Scientist: The target is a Dabb family protein from Actinomycetospora.

Target sequence: MSVTHVVTFTWVEGTTPETVENIRARLQGWIDRGEGLDGLTAWHGGSDLGLAAGNAAFGVSATCVDRAAYVRYRDHPEHRAIISEHIAPHIATRSAVQFEHAS

Starting nanobody, numbered sequentially along the chain: QVQLQESGGGLVQAGGSLRLSCAASGYSFFLLEMGWYRQAPGKEREFVAAITPHGSTKYADSVKGRFTISRDNAKNTVYLQMNSLKPEDTAVYYCAATENSGRPPDYWGQGTQVTVSS

Structure prediction before any mutation:
């Protein structure tokens, strides 16, 4: 059973679009290098499009072949570094879910 | 999973100070909202303080101005500095962590006793 992780964030007041783009680009760069991410089959991240009032500001979706692959993704040293240094200082709210599905 | 371990509780005279620490282990400390709750004998557990990943803080009215919550993300540790302690502050203090904003805490420590004597 594949596992998909979805997380959304809202940003603290004063967070600039340039800061958010830097976060997105750092995450994408890490994913594109792909080292230590065996079993990650899809990854998408980006800012909300503003298509509905009340949406979060940013979302990430990661699909893995199984729970173990998700745990390797979650606990990856580069992932943790990007979060601690670049994302966490700007998070106002966070909501996340992981669910199983067929491939 | 996230595991939480409190320390720093003890006996102190009214007007005194204590600093509680909570060491977190497991994944993603820096994504968690961290907090302190307390429970006096015969009472419900009550909110004391919380701190977001980016450092914003909230306090119960009964402790505002006397207690300070802080976090050290490099050490995966959250602190509660308690000043001007009163006998009414006597309770078991629990460290707590919340993964998703606006929800009750998901993880709890074992608690540490704080006793404030007259």
């Amino acid at each position: 059973m594949s596992v998909t992780h979805v997380v959304t964030f809202t940003w603290v007041e004063g967070t600039t679009p340039e800061t958010v783009e830097n976060i997105r680009a750092r995450l994408q760069g890490w994913i594109d290098r792909g080292e230590g991410l065996d079993g990650l089959t899809a990854w998408h991240g980006g800012s909300d499009l503003g298509l509905a009032a009340g949406n979060a500001a940013f979302g990430v979706s990661a699909t893995c072949v199984d729970r173990a692959a998700y745990v390797r993704y979650r606990d990856h040293p580069e992932h943790r570094a990007i979060i601690s240094e670049h994302i966490a200082p700007h998070i106002a709210t966070r909501s996340a879910v992981q669910f199983e599905h067929a491939s | 999973q996230v595991q939480l371990q409190e320390s720093g509780g003890g006996l102190v005279q009214a007007g005194g100070s204590l600093r509680l620490s909570c060491a977190a282990s497991g994944y993603s400390f820096f994504l968690l909202e961290m907090g302190w709750y307390r429970q006096a004998p015969g009472k419900e557990r009550e909110f004391v303080a919380a701190i977001t990943p980016h450092g914003s803080t909230k306090y119960a009215d009964s402790v505002k101005g006397r207690f300070t919550i802080s976090r050290d993300n490099a050490k995966n540790t959250v602190y509660l500095q308690m000043n001007s302690l009163k006998p009414e502050d006597t309770a078991v203090y629990y460290c707590a962590a919340t993964e998703n904003s606006g929800r009750p805490p998901d993880y709890w420590g074992q608690g540490t006793q704080v006793t404030v004597s007259s």

All structures and binding effects here are computed, not measured.

Choose a label for the first step, binder Tyr27 to Phe in CDR1 with Asn100 to Ser in CDR3: beneficial, detrimental or neutral?

Colleague: Detrimental, by prediction, so both are dropped. Phe27 rests against the target's Arg74 as Tyr did. Ser100, like Asn, touches target Ser95 and hydrogen-bonds to the backbone of Ala96. The unchanged contacts don't explain the loss, and neither substitution can be singled out.

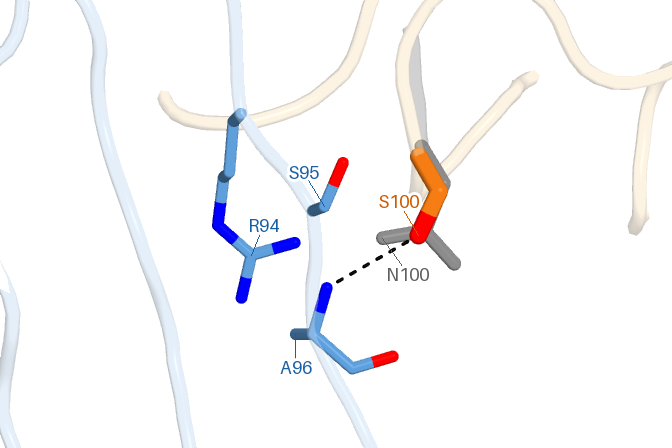
Asn100 to Ser beside target Arg94, Ser95 and Ala96, with the old side chain gray, the new one orange and the target's residues blue. Each close-up shows one of several predicted models, with close polar atoms joined by dashes; only those that persist from model to model count as bonds in the text.

Scientist: Would Ser101 to Leu, in the binder's CDR3, be a step backward?

Colleague: Yes, predicted binding worsens sharply. Ser101 lies against a target strand at Thr93 and pairs backbone to backbone with Arg94. It also hydrogen-bonds to that residue's backbone, presumably through its hydroxyl. Leu has no hydroxyl, and the variant yields no reliable bound structure.

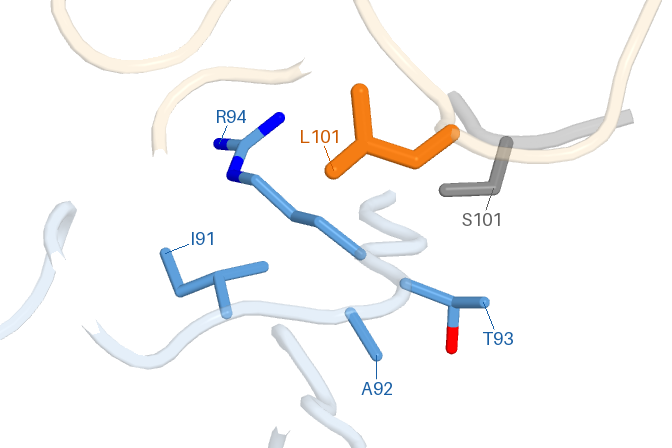
Ser101 to Leu near target Ala92, Thr93 and Arg94.

Scientist: With Phe30 to Ile in CDR1, does the nanobody bind more tightly than the best design so far?

Colleague: No, about as tightly in the prediction, so Phe stays. Its ring lies on a target helix, across Arg80, Ile83 and Ser84. Ile keeps Ile83 and Ser84 but loses Arg80, which suggests the ring's reach is dispensable.

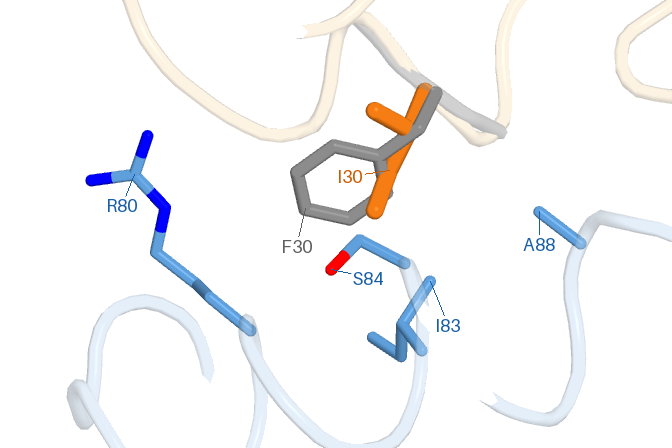
Phe30 to Ile beside target Arg80, Ile83 and Ser84.

Scientist: In which direction does Phe30 to Met, together with Pro53 to Lys in CDR2, push binding?

Colleague: Steeply downward, as modelled. Phe30 had its helix contacts and Pro53 only grazed target Ala88, but the variant can't be placed with confidence. A charge beside that nonpolar residue may be costly, though Met could also be responsible.

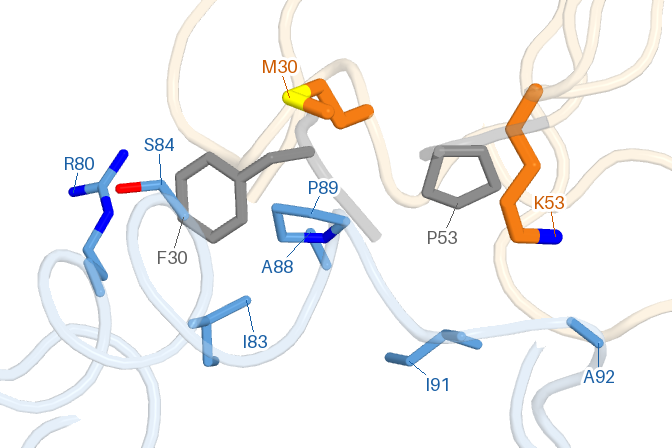
Phe30 to Met and Pro53 to Lys near target Arg80, Ile83, Ser84 and Ala88.

Scientist: How would you characterise the impact on the bound state of Thr52 to Leu with His54 to Asn, both in CDR2?

Colleague: It is predicted to be stabilised, and both carry forward into the best design so far. Thr52 had no consistent contact, while Leu just brushes target Ala92. Asn54 does what His did, nestling against the loop residue Val12 and helix residue Pro89 and hydrogen-bonding to the backbone of Ile91. Extra nonpolar surface or a neater polar fit might help, but the credit belongs to the pair.

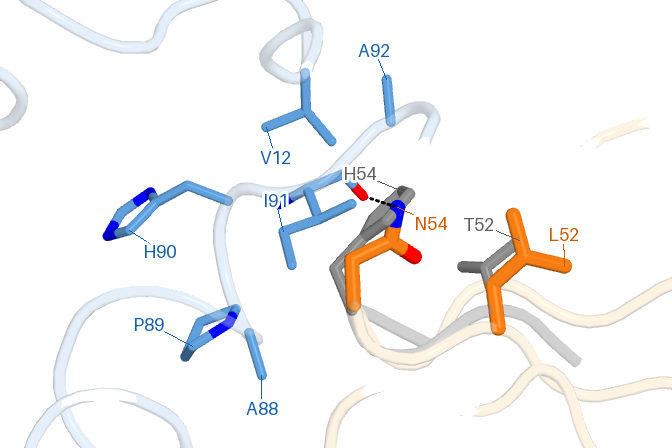
Thr52 to Leu and His54 to Asn near target Val12, Pro89, Ile91 and Ala92.

Scientist: Which label fits binder Phe30 to Val: beneficial, detrimental or neutral?

Colleague: Beneficial, the prediction says, and Val joins the best design so far. Phe was by now touching target Arg80 and Ser84, whereas Val sits on Ile83 and Ser84. A compact hydrophobic group may fit this helix more easily. Ile reached the same residues without a gain, but with the earlier CDR2, so the comparison is imperfect.

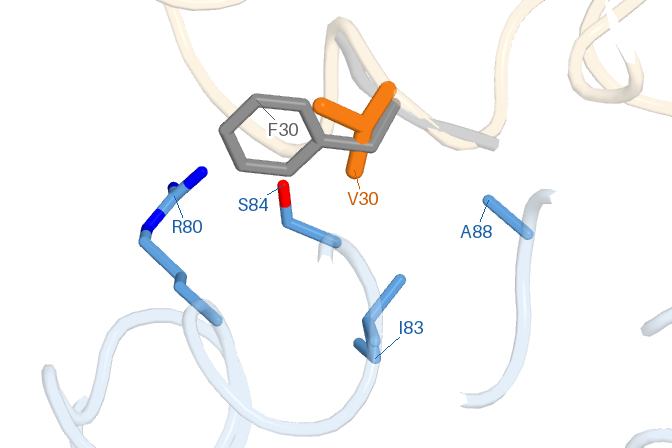
Phe30 to Val beside target Arg80, Ile83 and Ser84.

Scientist: Would Phe29 to Ile in CDR1, with Ser101 to Gly, set the binder back?

Colleague: Yes, expected binding is far worse, and no trustworthy complex emerges. Phe29 had no lasting target contact, though it may support its own loop. Gly removes the hydroxyl that seems to hold Ser101 to target Arg94 and adds flexibility. Either change could be responsible.

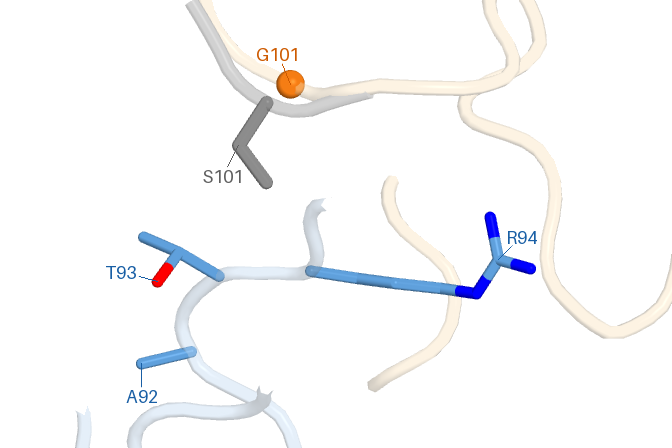
Ser101 to Gly near target Thr93 and Arg94.

Scientist: Does Leu31 to Tyr in CDR1, with Asn54 to Leu, give tighter binding than the best design so far?

Colleague: No, much weaker by prediction, with the binding mode left uncertain. Leu31 spanned target Ile83 and Arg94, where Tyr may be too bulky. Leu54 also lacks a polar group for the bond Asn made to Ile91's backbone. The two effects can't be separated.

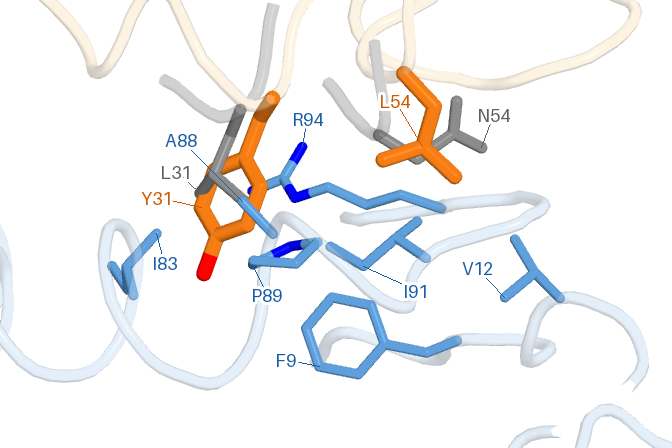
Leu31 to Tyr and Asn54 to Leu near target Val12, Ile83, Pro89, Ile91 and Arg94.

Scientist: Which way does binder Ser101 to Asp move binding?

Colleague: Far downward, in the model. Asp keeps the contact with target Thr93 and the backbone pairing with Arg94, but loses Ser's additional hydrogen bond. A carboxylate normally can't donate one, so being polar is apparently not enough.

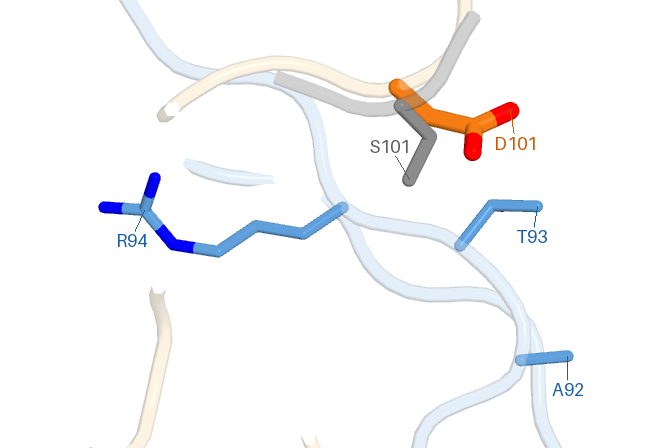
Ser101 to Asp beside target Thr93 and Arg94.

Scientist: What does Glu99 to Asp, in CDR3, do to the bound state?

Colleague: It is strongly destabilised in the prediction. Glu99 forms a salt bridge with target Arg94 and hydrogen-bonds to it through its own backbone. Asp keeps only the backbone bond. It has the same charge but is one carbon shorter, so reach probably matters.

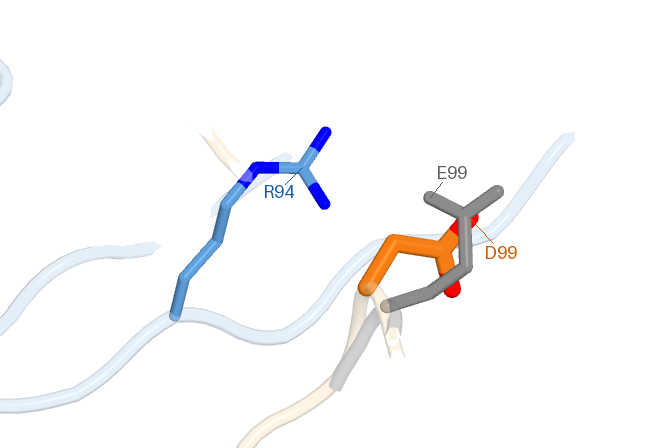
Glu99 to Asp beside target Arg94.

Scientist: Is binder Tyr27 to His beneficial, detrimental or neutral?

Colleague: Neutral, as computed, so Tyr remains. Both rings lie against target Arg74 on its helix. The smaller polar ring seems to serve about as well.

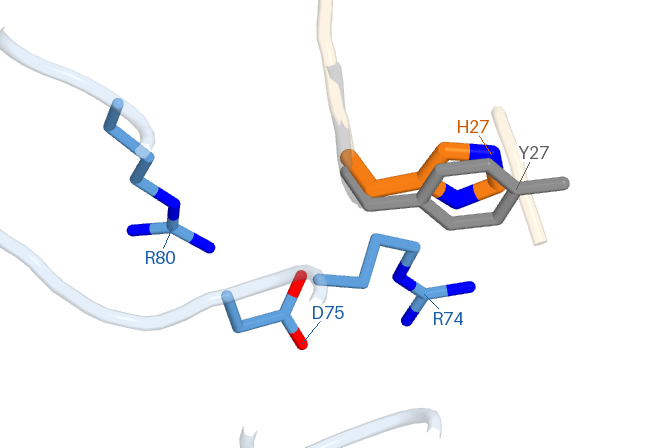
Tyr27 to His near target Arg74, Asp75 and Arg80.

Scientist: Would binder Leu31 to Phe be a step backward?

Colleague: Yes, a large one in predicted binding. Leu fits against target Ile83 and Arg94, while the Phe variant has no dependable placement. Both are hydrophobic, so I suspect the size or shape of the rigid ring.

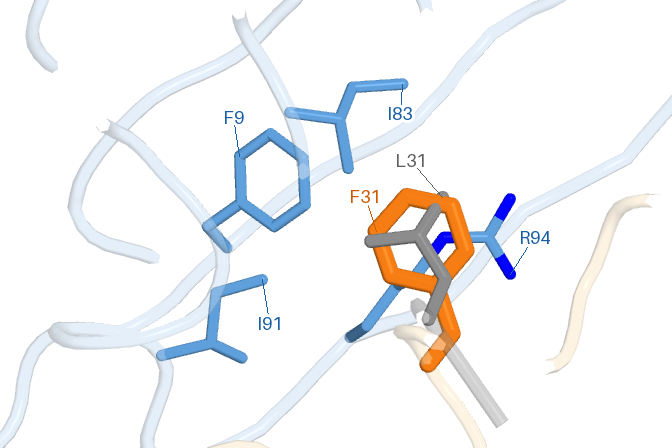
Leu31 to Phe near target Phe9, Ile83, Ile91 and Arg94.

Scientist: Does binder Tyr27 to Trp tighten binding relative to the best design so far?

Colleague: No, it is expected to bind less tightly. Trp leans on target Arg74 just as Tyr does, and its larger ring finds no new partner. The contacts don't show why it fares worse.

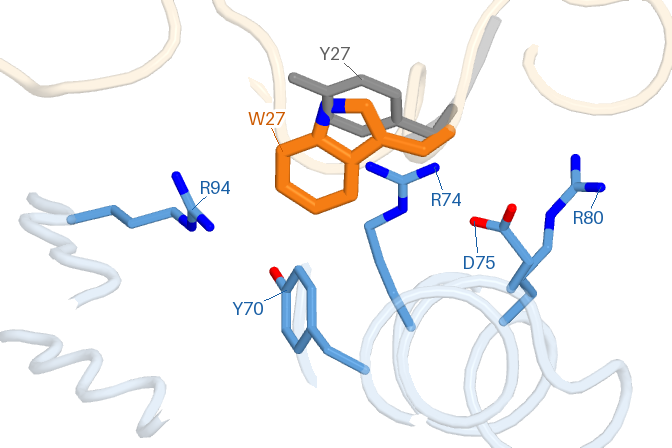
Tyr27 to Trp near target Arg74, Asp75 and Arg80.

Scientist: In which direction does binder Ser101 to Ala push binding?

Colleague: Sharply downward by prediction, with no convincing bound structure. Ala is essentially Ser without the hydroxyl, so crowding is an unlikely cause. That strengthens the inference that the hydroxyl's bond to target Arg94's backbone is what matters.

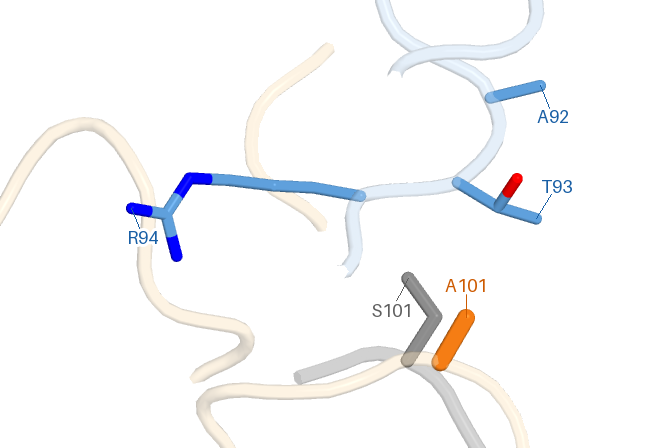
Ser101 to Ala near target Thr93 and Arg94.

Scientist: How does the bound state respond to Ser28 to Tyr with Leu31 to Phe, both in CDR1?

Colleague: It is greatly destabilised, as modelled. Ser28 only skimmed target Arg74 and Arg80, whereas Tyr presses on Arg74 and hydrogen-bonds to its backbone. Phe31 keeps Ile83 and Arg94 and adds the target's Phe9 and Ile91, while binder Tyr27 gains target Asp75. Yet binder Glu99 loses its salt bridge to Arg94, which may outweigh all that new contact. Phe31 fared badly alone too, so Tyr28's own effect is unclear.

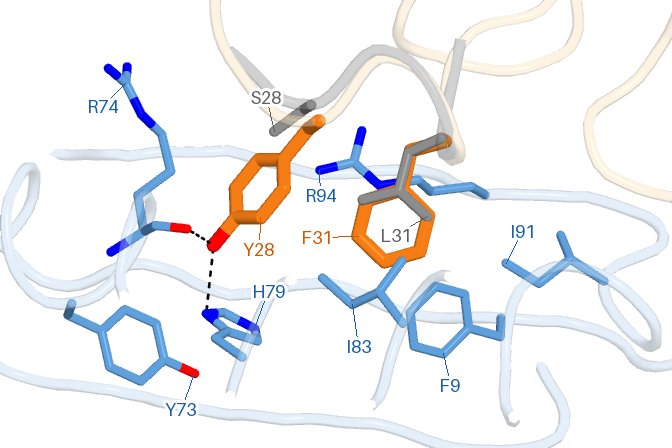
Ser28 to Tyr and Leu31 to Phe near target Phe9, Arg74, Ile83, Ile91 and Arg94.

Scientist: Choose a label for binder Leu31 to Lys: beneficial, detrimental or neutral?

Colleague: Heavily detrimental in the prediction, and the complex can't be modelled reliably. Lys would put a positive charge where Leu met the target's nonpolar Ile83 and positive Arg94, plausibly suiting neither.

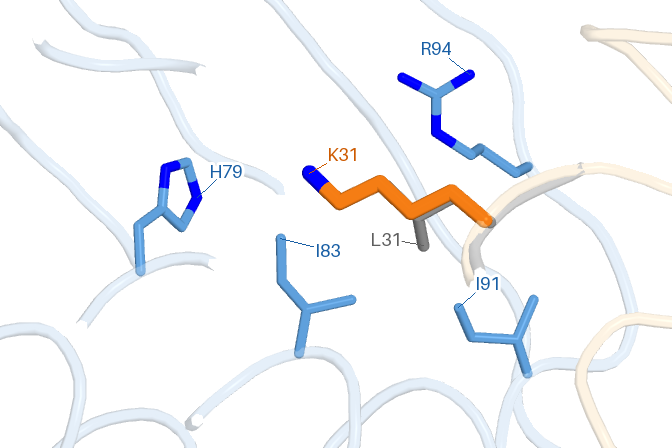
Leu31 to Lys, laid onto the earlier design's pose, near target Ile83 and Arg94.

Scientist: Would Tyr27 to Gln with Ser101 to Gln move the binder backward?

Colleague: Yes, predicted binding falls a long way. Gln27 stays against target Arg74 and adds a hydrogen bond to it. Gln101 keeps Thr93 and the backbone pairing but loses Ser's extra bond to Arg94, and binder Glu99's salt bridge disappears too. Given the other substitutions at 101, I suspect that position, though this pair doesn't isolate it.

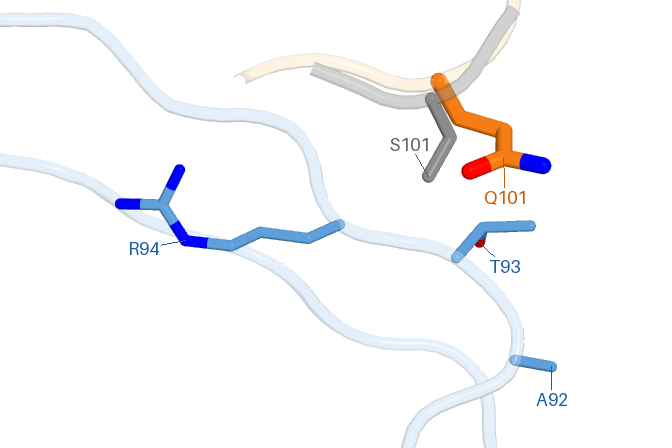
Ser101 to Gln beside target Thr93 and Arg94.

Scientist: With Pro53 to Ile, does the nanobody bind more tightly than the best design so far?

Colleague: Yes, more tightly by prediction, and Ile is kept. Pro hardly reached target Ala88, whereas Ile settles against Ala88, Ile91 and Arg94. Its branched hydrocarbon probably fills a largely nonpolar patch that Pro left open, which might also explain why the pair containing Lys53 fared poorly.

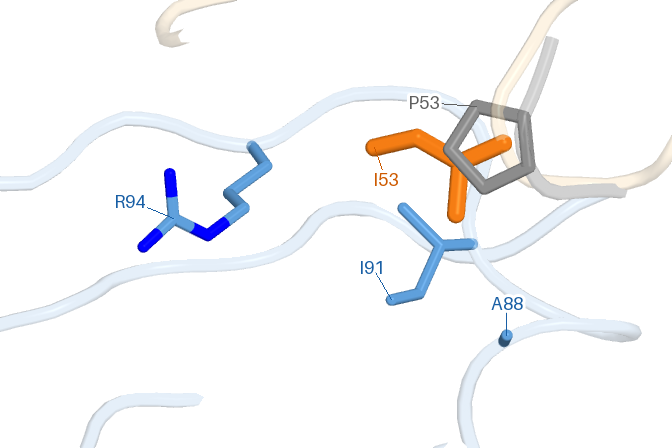
Pro53 to Ile beside target Ala88, Ile91 and Arg94.

Scientist: Which design comes out best overall?

Colleague: That one, carrying Phe30 to Val, Thr52 to Leu, Pro53 to Ile and His54 to Asn. It is predicted to bind far better than the starting nanobody, with a confidently modelled interface.

Final sequence: QVQLQESGGGLVQAGGSLRLSCAASGYSFVLLEMGWYRQAPGKEREFVAAILINGSTKYADSVKGRFTISRDNAKNTVYLQMNSLKPEDTAVYYCAATENSGRPPDYWGQGTQVTVSS

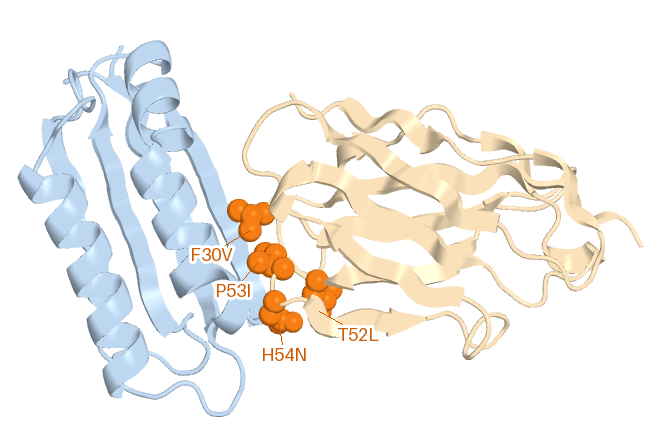
The whole final complex, with the target pale blue, the binder pale orange and the side chains that differ from the start as orange spheres.

Scientist: So what does this target want from a binder?

Colleague: The predictions favor a precise polar fit to the target strand around Arg94. On the binder, that means Glu99, long enough for the salt bridge, and Ser101, with its backbone pairing and small hydrogen-bond donor. Asn100 continues the contact along target Ser95 and Ala96.

Nearby, they favor aliphatic binder side chains: Leu31 against Ile83 and Arg94, Ile53 against Ala88, Ile91 and Arg94, and Val30, which finally rests on Ser84. Asn54 bonds to target Ile91's backbone, though its benefit is seen only together with Leu52. At binder position 27, Tyr or His suits target Arg74.

They argue against replacing Ser101, shortening Glu99, putting an aromatic ring or Lys at 31, or enlarging 27 to Trp. Added contacts are not expected to pay if they come at the cost of the bonds to target Arg94.